# An antibody Fv against a UPF0029 domain protein

The starting design is an antibody Fv set against the helical face of a UPF0029 domain-containing protein from Methylotenera sp. Its heavy chain spans two helices, while its light chain reaches the target's tail and a neighbouring patch. All structures and outcomes here are computed, so real binding may differ.

Our target: MALDAAKIGDFVEMQTVQLTIDYKQMDYLTRVLAKCNGTIVDKAFKERIDLLVTLPANEVESFLSRFAL

Our starting design: VH: QVHLVQSGSELKKPGASVKVSCKASGYTFTSHNTKWVRQAPGQGLEWMGWIDPKLDEEAYAQGFTGRFVFSLDTSVDTAFLEISSLKTEDTGIYYCATFIVKPDPGSSLELSDIEVWGRGTLVTVSS VL: QSVLTQPPSASGTPGQSVNISCSGSSSIIRDNEVYWYQQLPGTAPKLLIYRNNKRASGVPDRFSGSKSDTSASLAISGLRSEDEADYYCATMDFDIPEALFGGGTKLTVL

Modelled complex:
């Protein structure tokens, strides 16, 4: 079906990721997340910043590789 | 399987230049940065900096802002380190590395860490 | 210049425990993530511990990390001859993702 093919071709699976960063990391995170086509969904300002971000599933590895390690 | 394959040893005279290559395989090269580390003979590790094709950025640690140049050829998934005006104190092993963190299968909250280093390229600078 | 200080050497006997220390200012240790690397003779470094106390994939649980405001420690229990290597602490500055390495500790297993 043409609709099935178009639906498959337009599909972008999004994933939600939770992480904690230092305040000085916010600029770097913002630059990386933008390049990963993601957005910040929620933030909580404590001793560090708790973030909830959403981004395409195929960008998660690239994003996490810069922050989890 | 993730690999970083570095070019072979180099023997150079002071004042020459050298270009070390680091060919990546097993991952999406343009999605990750490449880091460079120097180890002088009998000495510890020094971060030299990084180059990131996704951000279109590079940074050099203090002490490496002059004669050291990082570059990429994304058509062959290769990172390069060029050192100009070589000095004898540039003698050492030069490593490339990349850090790839993957979610564990079946768990969105567990991560399987992958850190990959090349075997190192020995650059010897002597008169 | 920021400095991470490690003892130049450490030793232990098989089956015992050893701690390798890494000292620095609070702005270096407390405020950043601490990493530990093992370098076996003639090989590239290998990540052991990331983010202060998390073991990298494939690292046995006899390796552990901890830190305080001005010090980090790598503990190795059940010491084995294959643990004879150089060990480096490192910190990562996430604003400019680069690491500062300690000077390294040569561990000898007697």
């Amino acid at each position: 079906m043409a609709l099935d093919a178009a639906k498959i071709g337009d599909f972008v699976e999004m994933q939600t990721v939770q992480l904690t960063i230092d305040y000085k990391q916010m600029d770097y995170l913002t630059r990386v997340l933008a390049k990963c086509n993601g957005t910040i969904v929620d933030k909580a300002f404590k001793e560090r910043i708790d973030l909830l971000v959403t981004l395409p599933a195929n960008e998660v590895e690239s994003f996490l590789s810069r922050f989890a390690l | 399987q993730v690999h970083l394959v570095q070019s072979g040893s180099e023997l150079k005279k002071p004042g020459a230049s050298v270009k070390v290559s680091c060919k990546a395989s097993g991952y999406t090269f343009t999605s990750h940065n490449t880091k460079w580390v120097r180890q002088a003979p009998g000495q510890g590790l020094e971060w030299m900096g990084w180059i990131d094709p996704k951000l279109d950025e590079e940074a050099y640690a203090q002490g490496f802002t002059g004669r050291f140049v990082f570059s990429l050829d994304t058509s062959v998934d290769t990172a390069f380190l060029e050192i100009s005006s070589l000095k004898t104190e540039d003698t050492g092993i030069y490593y490339c590395a990349t850090f790839i963190v993957k979610p564990d299968p079946g768990s969105s909250l567990e991560l399987s860490d992958i850190e990959v280093w090349g075997r190192g390229t020995l650059v010897t600078v002597s008169s | 210049q920021s400095v991470l200080t490690q003892p130049p050497s450490a030793s232990g006997t098989p089956g015992q425990s050893v701690n390798i220390s890494c000292s620095g200012s609070s702005s270096i240790i407390r405020d950043n993530e601490v990493y530990w690397y093992q370098q076996l003779p003639g090989t590239a470094p290998k990540l052991l511990i990331y983010r202060n106390n998390k073991r990298a994939s494939g690292v046995p649980d006899r390796f552990s990390g901890s830190k305080s405001d001005t010090s980090a420690s790598l503990a190795i229990s059940g010491l084995r001859s294959e643990d004879e290597a150089d060990y480096y602490c490192a910190t990562m500055d996430f604003d400019i993702p680069e690491a500062l390495f300690g000077g390294g500790t040569k561990l000898t297993v007697l």

Binder residues carry H: for the heavy chain or L: for the light, and target residues have no prefix. Numbering runs sequentially along each chain.

## H:D52Y, H:E57N, H:S108I and L:Y35W

We begin in CDR-H2, where H:D52 and H:E57 form salt bridges with R66 and R31. H:S108 grazes Q15, and L:Y35 rests on L69.

The variant scores far below the start, and cannot be placed reliably. Removing the partners of both arginines is a plausible cause.

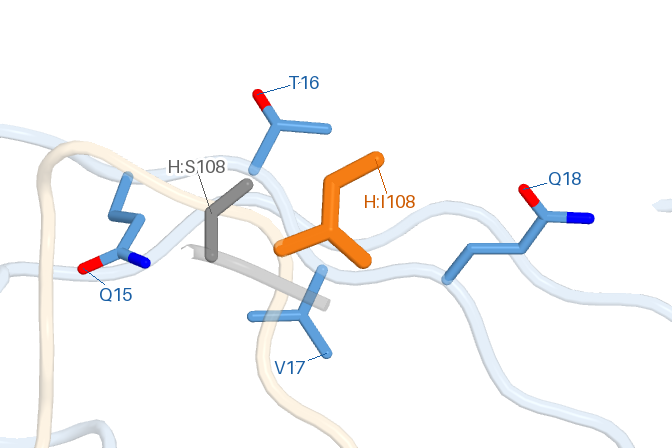
H:S108I near Q15 and T16, overlaid on the starting pose, with the old side chain gray, the new one orange and the target blue. Dashes in these pictures mark polar contacts in a single prediction; the description keeps to bonds found in a majority of the models.

## H:S31T, H:I100P, H:L111F and L:F94W

The H:S31 backbone hydrogen-bonds to S62 and R66. H:I100 lies against E61, H:L111 against L64, and L:F94 against Q25 and F67.

This step brings a large predicted loss. The threonine keeps those bonds and the tryptophan reaches K24 and Y28, but H:F111 trades L64 for A68. H:V101 loses its backbone bond to S65, perhaps because the adjacent proline constrains CDR-H3.

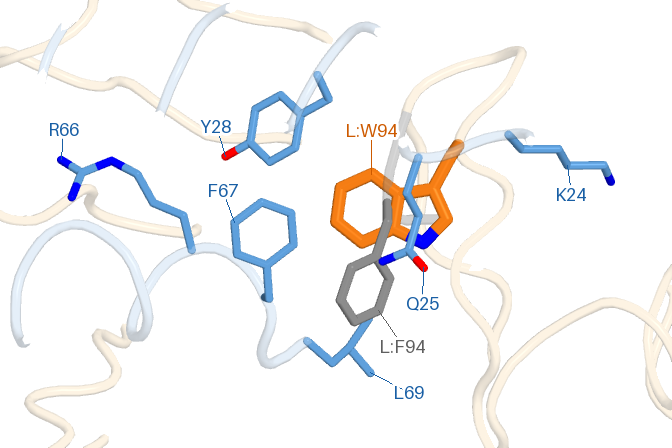
L:F94W among K24, Q25, Y28 and F67.

## H:H32K, H:K54Y, H:V101N and L:F94W

H:H32 hydrogen-bonds to E61. H:K54 lies along K35, C36, S62 and R66 and pairs with E59. H:V101 touches L64, S65 and A68, and L:F94 touches Q25 and F67.

The design scores far below the start. Its pose shifts, and H:K32 forms a salt bridge with E61, but H:Y54 cannot replace the one to E59. That loss, or a polar asparagine beside L64, may outweigh the new bonds.

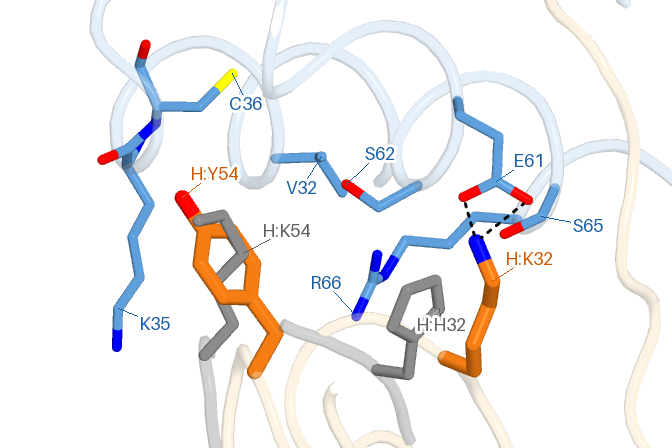
H:K54Y and H:H32K near K35, C36, E61 and S65.

## H:L55I, H:V101I, L:N32S and L:P97Y

Now take H:L55, on V32 and K35, and H:V101, on L64, S65 and A68. L:N32 hydrogen-bonds to K24, while L:P97 has no stable partner.

Together the mutations give a predicted loss. H:I55 adds Y28 and L:Y97 bonds to the K24 backbone, but L:S32 disengages and H:I101 leaves L64. Even an extra methyl group may fit poorly against this helix.

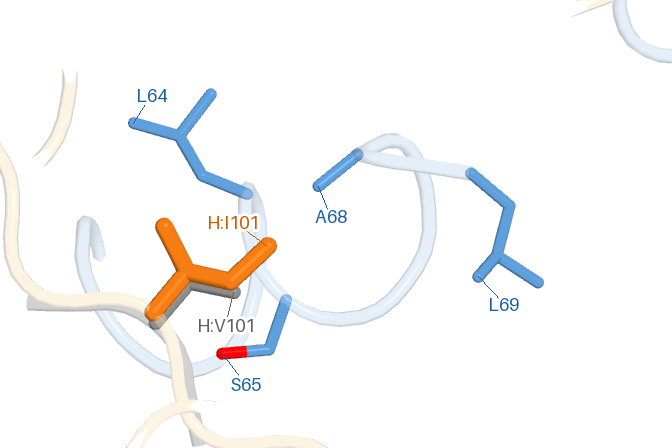
H:V101I beside L64, S65 and A68.

## H:N33Y, L:Y35W and L:D93E

H:N33 only brushes R66, as L:D93 does K24. L:Y35 sits against L69.

The result is level with the start. H:Y33 leans on R66 while L:W35 loses L69, so the effects may cancel. We keep the starting design.

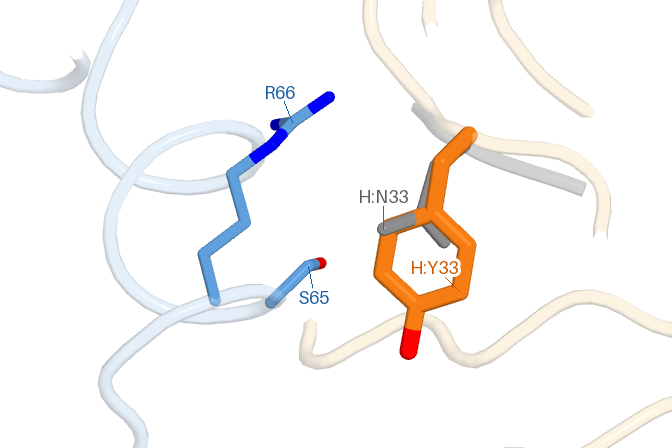
H:N33Y next to S65 and R66.

## H:K54G, H:E115L and L:F94L

We return to H:K54, the partner of E59, and L:F94, on Q25 and F67. H:E115 skims L69.

This variant scores below the start. Glycine offers only a backbone bond to K35, H:L115 finds no partner, and L:L94 hardly reaches the target. Shrinking two engaged side chains probably costs both packing and charge pairing.

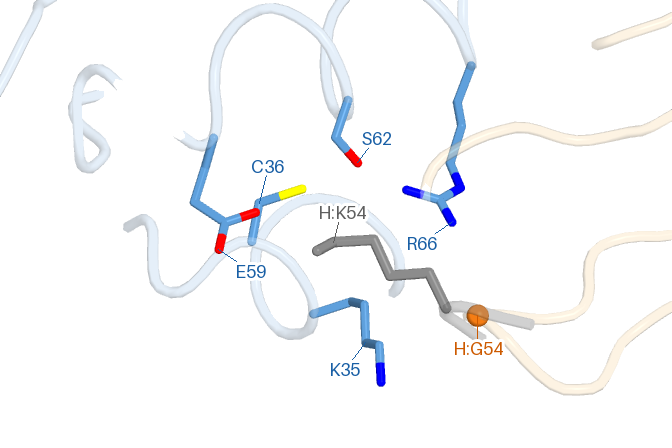
H:K54G with K35, C36, E59 and R66.

## H:D52M, H:K102Y and L:Y35F

Here H:D52 pairs with R66, H:K102 lies on E61, and L:Y35 covers L69.

The predicted loss is large, with no dependable placement. Methionine cannot balance the charge of R66, a possible cause that these combined mutations do not isolate.

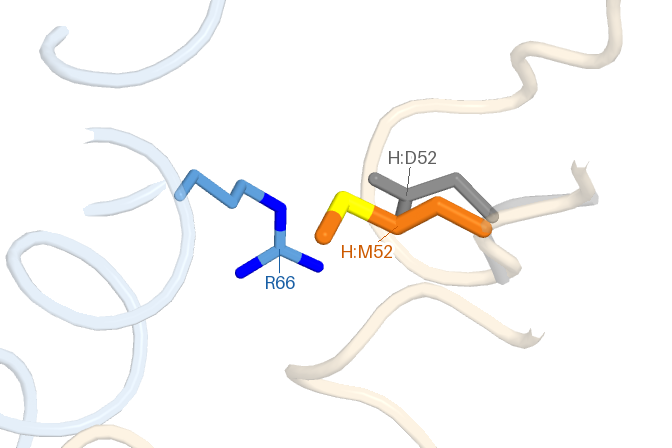
H:D52M beside R66, overlaid on the starting pose.

## H:S31M, H:D52I and H:L111Y

H:S31 binds S62 and R66 through its backbone, H:D52 meets R66 through its carboxylate, and H:L111 touches L64.

The design lands far below the start, its pose uncertain. Suspicion again falls on taking the acid away from R66.

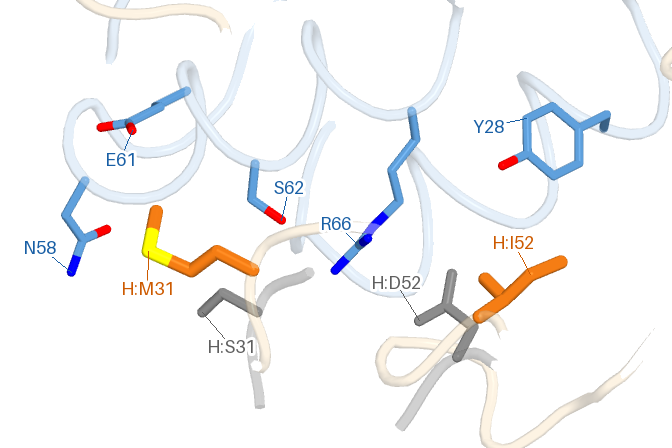
H:S31M and H:D52I near S62 and R66.

## H:L55F, H:E57M and H:K102N

H:L55 nestles against V32 and K35, H:E57 pairs with R31, and H:K102 touches E61.

We see a large predicted loss and no trustworthy pose. The ring may crowd the helix, while methionine leaves R31 without its countercharge.

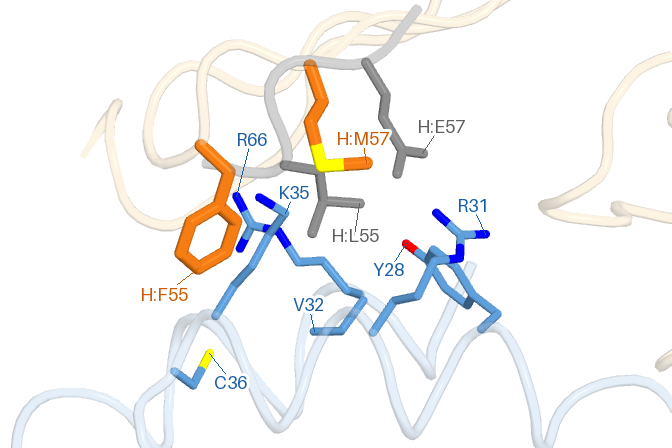
H:L55F and H:E57M near R31, V32 and K35.

## H:F99K, H:K102I and L:P97L

In CDR-H3, H:F99 rests on L69 and H:K102 on E61. L:P97 makes no lasting contact.

This step scores above the start and becomes the current lead. The pose shifts: H:K99 touches A68, and both it and H:K35 hydrogen-bond to the L69 backbone. H:I102 stays on E61, and L:L97 reaches Y28, though the light chain loses bonds to K24 and R48. L69 ends the modelled chain, so lysines plausibly suit its exposed oxygens.

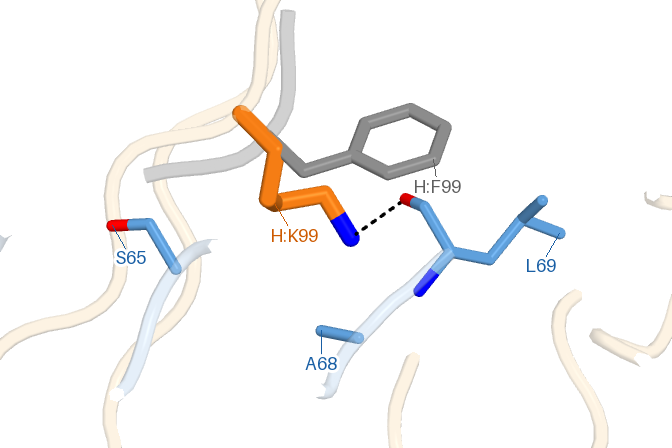
H:F99K beside S65, A68 and L69.

## H:H32Y, H:S108P and H:L109N

On that lead, H:H32 hydrogen-bonds to E61, while H:S108 and H:L109 have no steady partners.

The prediction is essentially unchanged, so the lead stays. H:Y32 settles on S62 and S65, and the other two remain unengaged. The new packing may just offset lost bonds to E61 and S65.

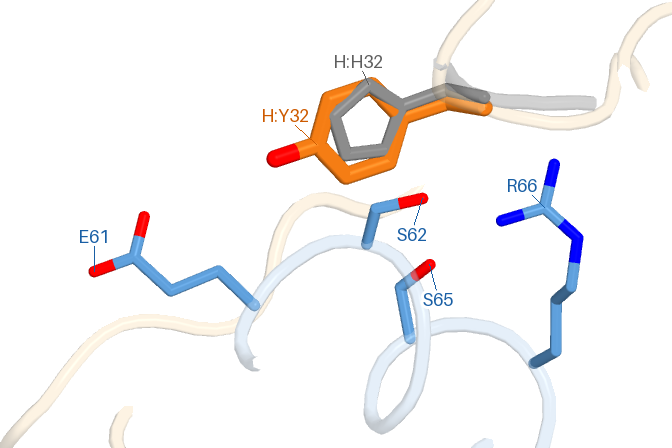
H:H32Y near E61, S62 and S65.

## H:L55R, H:I100A and L:M92N

These are all hydrophobic residues: H:L55 on V32 and K35, H:I100 on E61, and L:M92 on L69.

The variant falls far below the current lead, and its placement is unreliable. An arginine near R31 and K35 may be repelled, and the other mutations remove nonpolar surface.

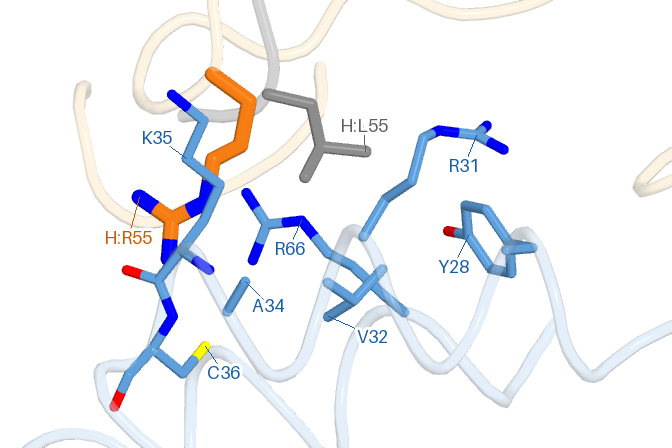
H:L55R near R31, V32 and K35, overlaid on the lead's pose.

## H:S31D, H:L111Y and H:D113E

H:S31 makes backbone bonds to S62 and R66, H:L111 touches L64, and H:D113 grazes A68.

A predicted gain makes this the current lead. H:D31 keeps those bonds and presses on S62, despite the like charge of E61 nearby. H:Y111 holds L64, and H:E113 still grazes A68. Elsewhere H:W50 and H:L55 close on Y28, so better overall seating may explain the gain.

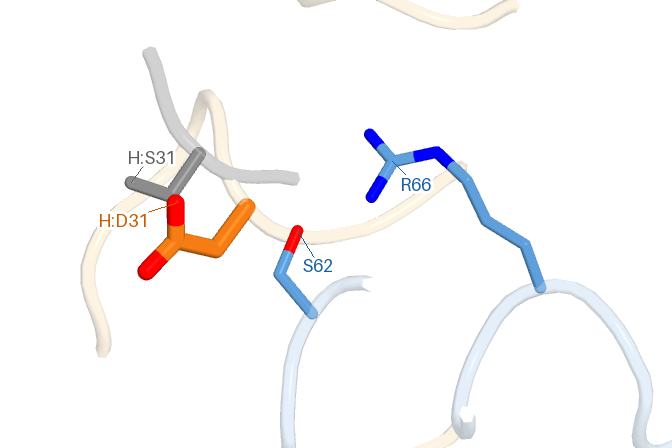
H:S31D with S62 and R66.

## H:H32Y, H:N33P, H:P103V and L:A99V

H:H32 now hydrogen-bonds to E61 and S65. The others make only glancing contact: H:N33 with Y28 and R66, H:P103 with V60, and L:A99 with L69.

The combination scores above the lead and replaces it. H:Y32 covers S62 and S65, H:P33 meets R66, and L:V99 reaches L69. H:V103 touches E61 and bonds to it through the backbone, possibly using the amide hydrogen that proline lacks. Since H:H32Y appeared earlier without a gain, its companions probably matter.

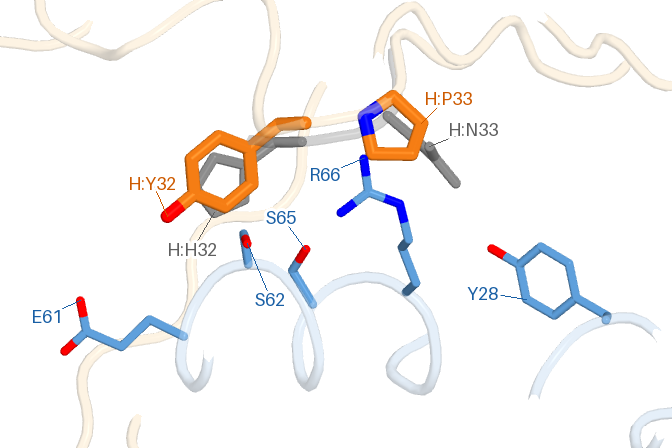
H:H32Y and H:N33P near S62, S65 and R66.

## H:D31G, L:Y35F and L:F94I

H:D31 touches S62 and bonds to R66 through its backbone. L:Y35 covers L69 and hydrogen-bonds to its backbone, and L:F94 lies on D22 and Q25.

The outcome is a large predicted loss. The pose shifts, though glycine still makes backbone bonds and isoleucine keeps the same neighbours. L:F35 lacks the hydroxyl that held L69, and H:K35 lets go too, suggesting a loosened grip on the tail.

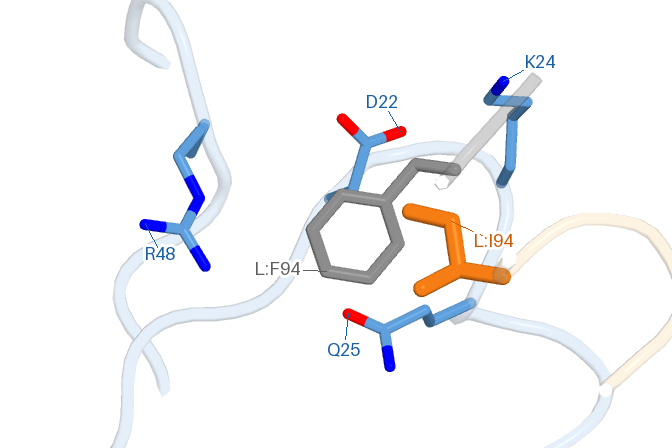
L:F94I near D22, K24 and Q25.

## H:V101K, L:Y35E, L:D95R and L:L97R

H:V101 fits against E61, L64 and S65, and L:Y35 holds L69. L:D95 forms a salt bridge with K24, which L:L97 also touches.

This design scores far below the current lead, with no convincing pose. The arginines likely repel K24, and the other new charges replace close packing.

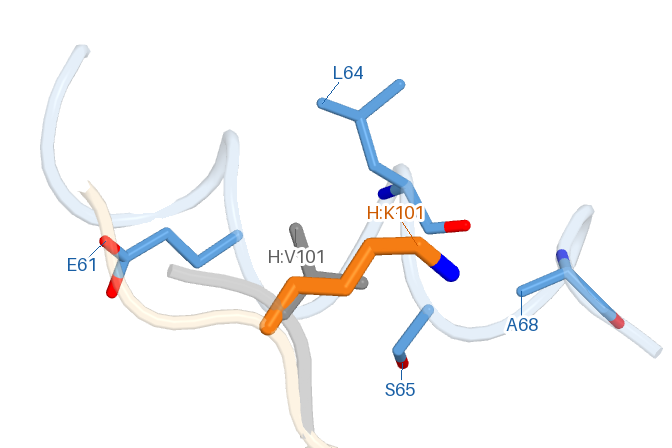
H:V101K near E61, L64 and S65, overlaid on the lead's pose.

## H:D31S, H:D52N and L:F94Y

H:D31 contacts S62 and R66, H:D52 pairs with R66, and L:F94 rests on D22 and Q25.

The predicted loss is large. L:Y94 adds hydrogen bonds to Q25 and the F67 backbone, but H:S31 loses the bond to R66, and H:N52 scarcely reaches that arginine. Asparagine has nearly the shape of aspartate, which hints that the charge matters.

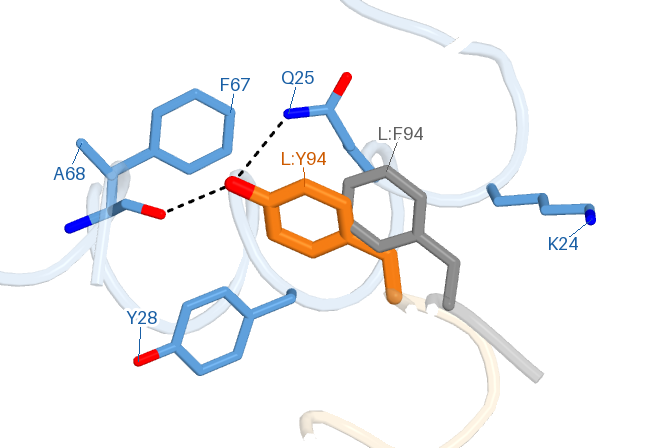
L:F94Y near Q25, Y28 and F67, with the earlier binder overlaid on the new pose.

## What this target wants

The best design carries H:S31D, H:H32Y, H:N33P, H:F99K, H:K102I, H:P103V, H:L111Y, H:D113E, L:P97L and L:A99V. It scores far above the start, with a confidently predicted interface.

Its sequence: VH: QVHLVQSGSELKKPGASVKVSCKASGYTFTDYPTKWVRQAPGQGLEWMGWIDPKLDEEAYAQGFTGRFVFSLDTSVDTAFLEISSLKTEDTGIYYCATKIVIVDPGSSLEYSEIEVWGRGTLVTVSS VL: QSVLTQPPSASGTPGQSVNISCSGSSSIIRDNEVYWYQQLPGTAPKLLIYRNNKRASGVPDRFSGSKSDTSASLAISGLRSEDEADYYCATMDFDILEVLFGGGTKLTVL

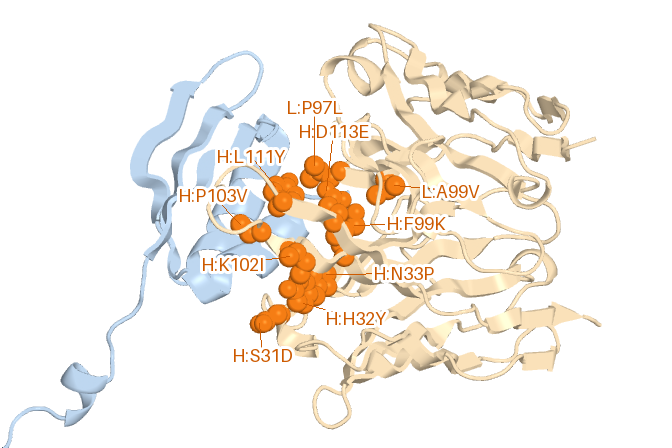
The final complex, with the target pale blue, the binder pale orange and the mutated side chains as orange spheres.

Because mutations always came in groups, each position's role is an inference. The predictions favor complementary charges: H:D52 for R66, H:E57 for R31, H:K54 for E59, and L:D95 for K24. Around L69 they favor hydrogen-bond donors at H:K35, H:K99 and L:Y35, with nonpolar support from L:M92 and L:V99. That site could differ if the natural chain continues.

Along the helices, they favor aliphatic side chains at H:L55, H:V101 and H:V103, and rings at H:Y32, H:P33, H:W50 and H:Y111. H:D31 supplies a backbone bond to R66, and L:F94 covers D22 and Q25.

They disfavor removing the acids that face the arginines, putting positive charge near K24 or R31, and replacing H:K54, H:L55, H:I100, H:V101 or L:F94, since every variant that did so brought a predicted loss.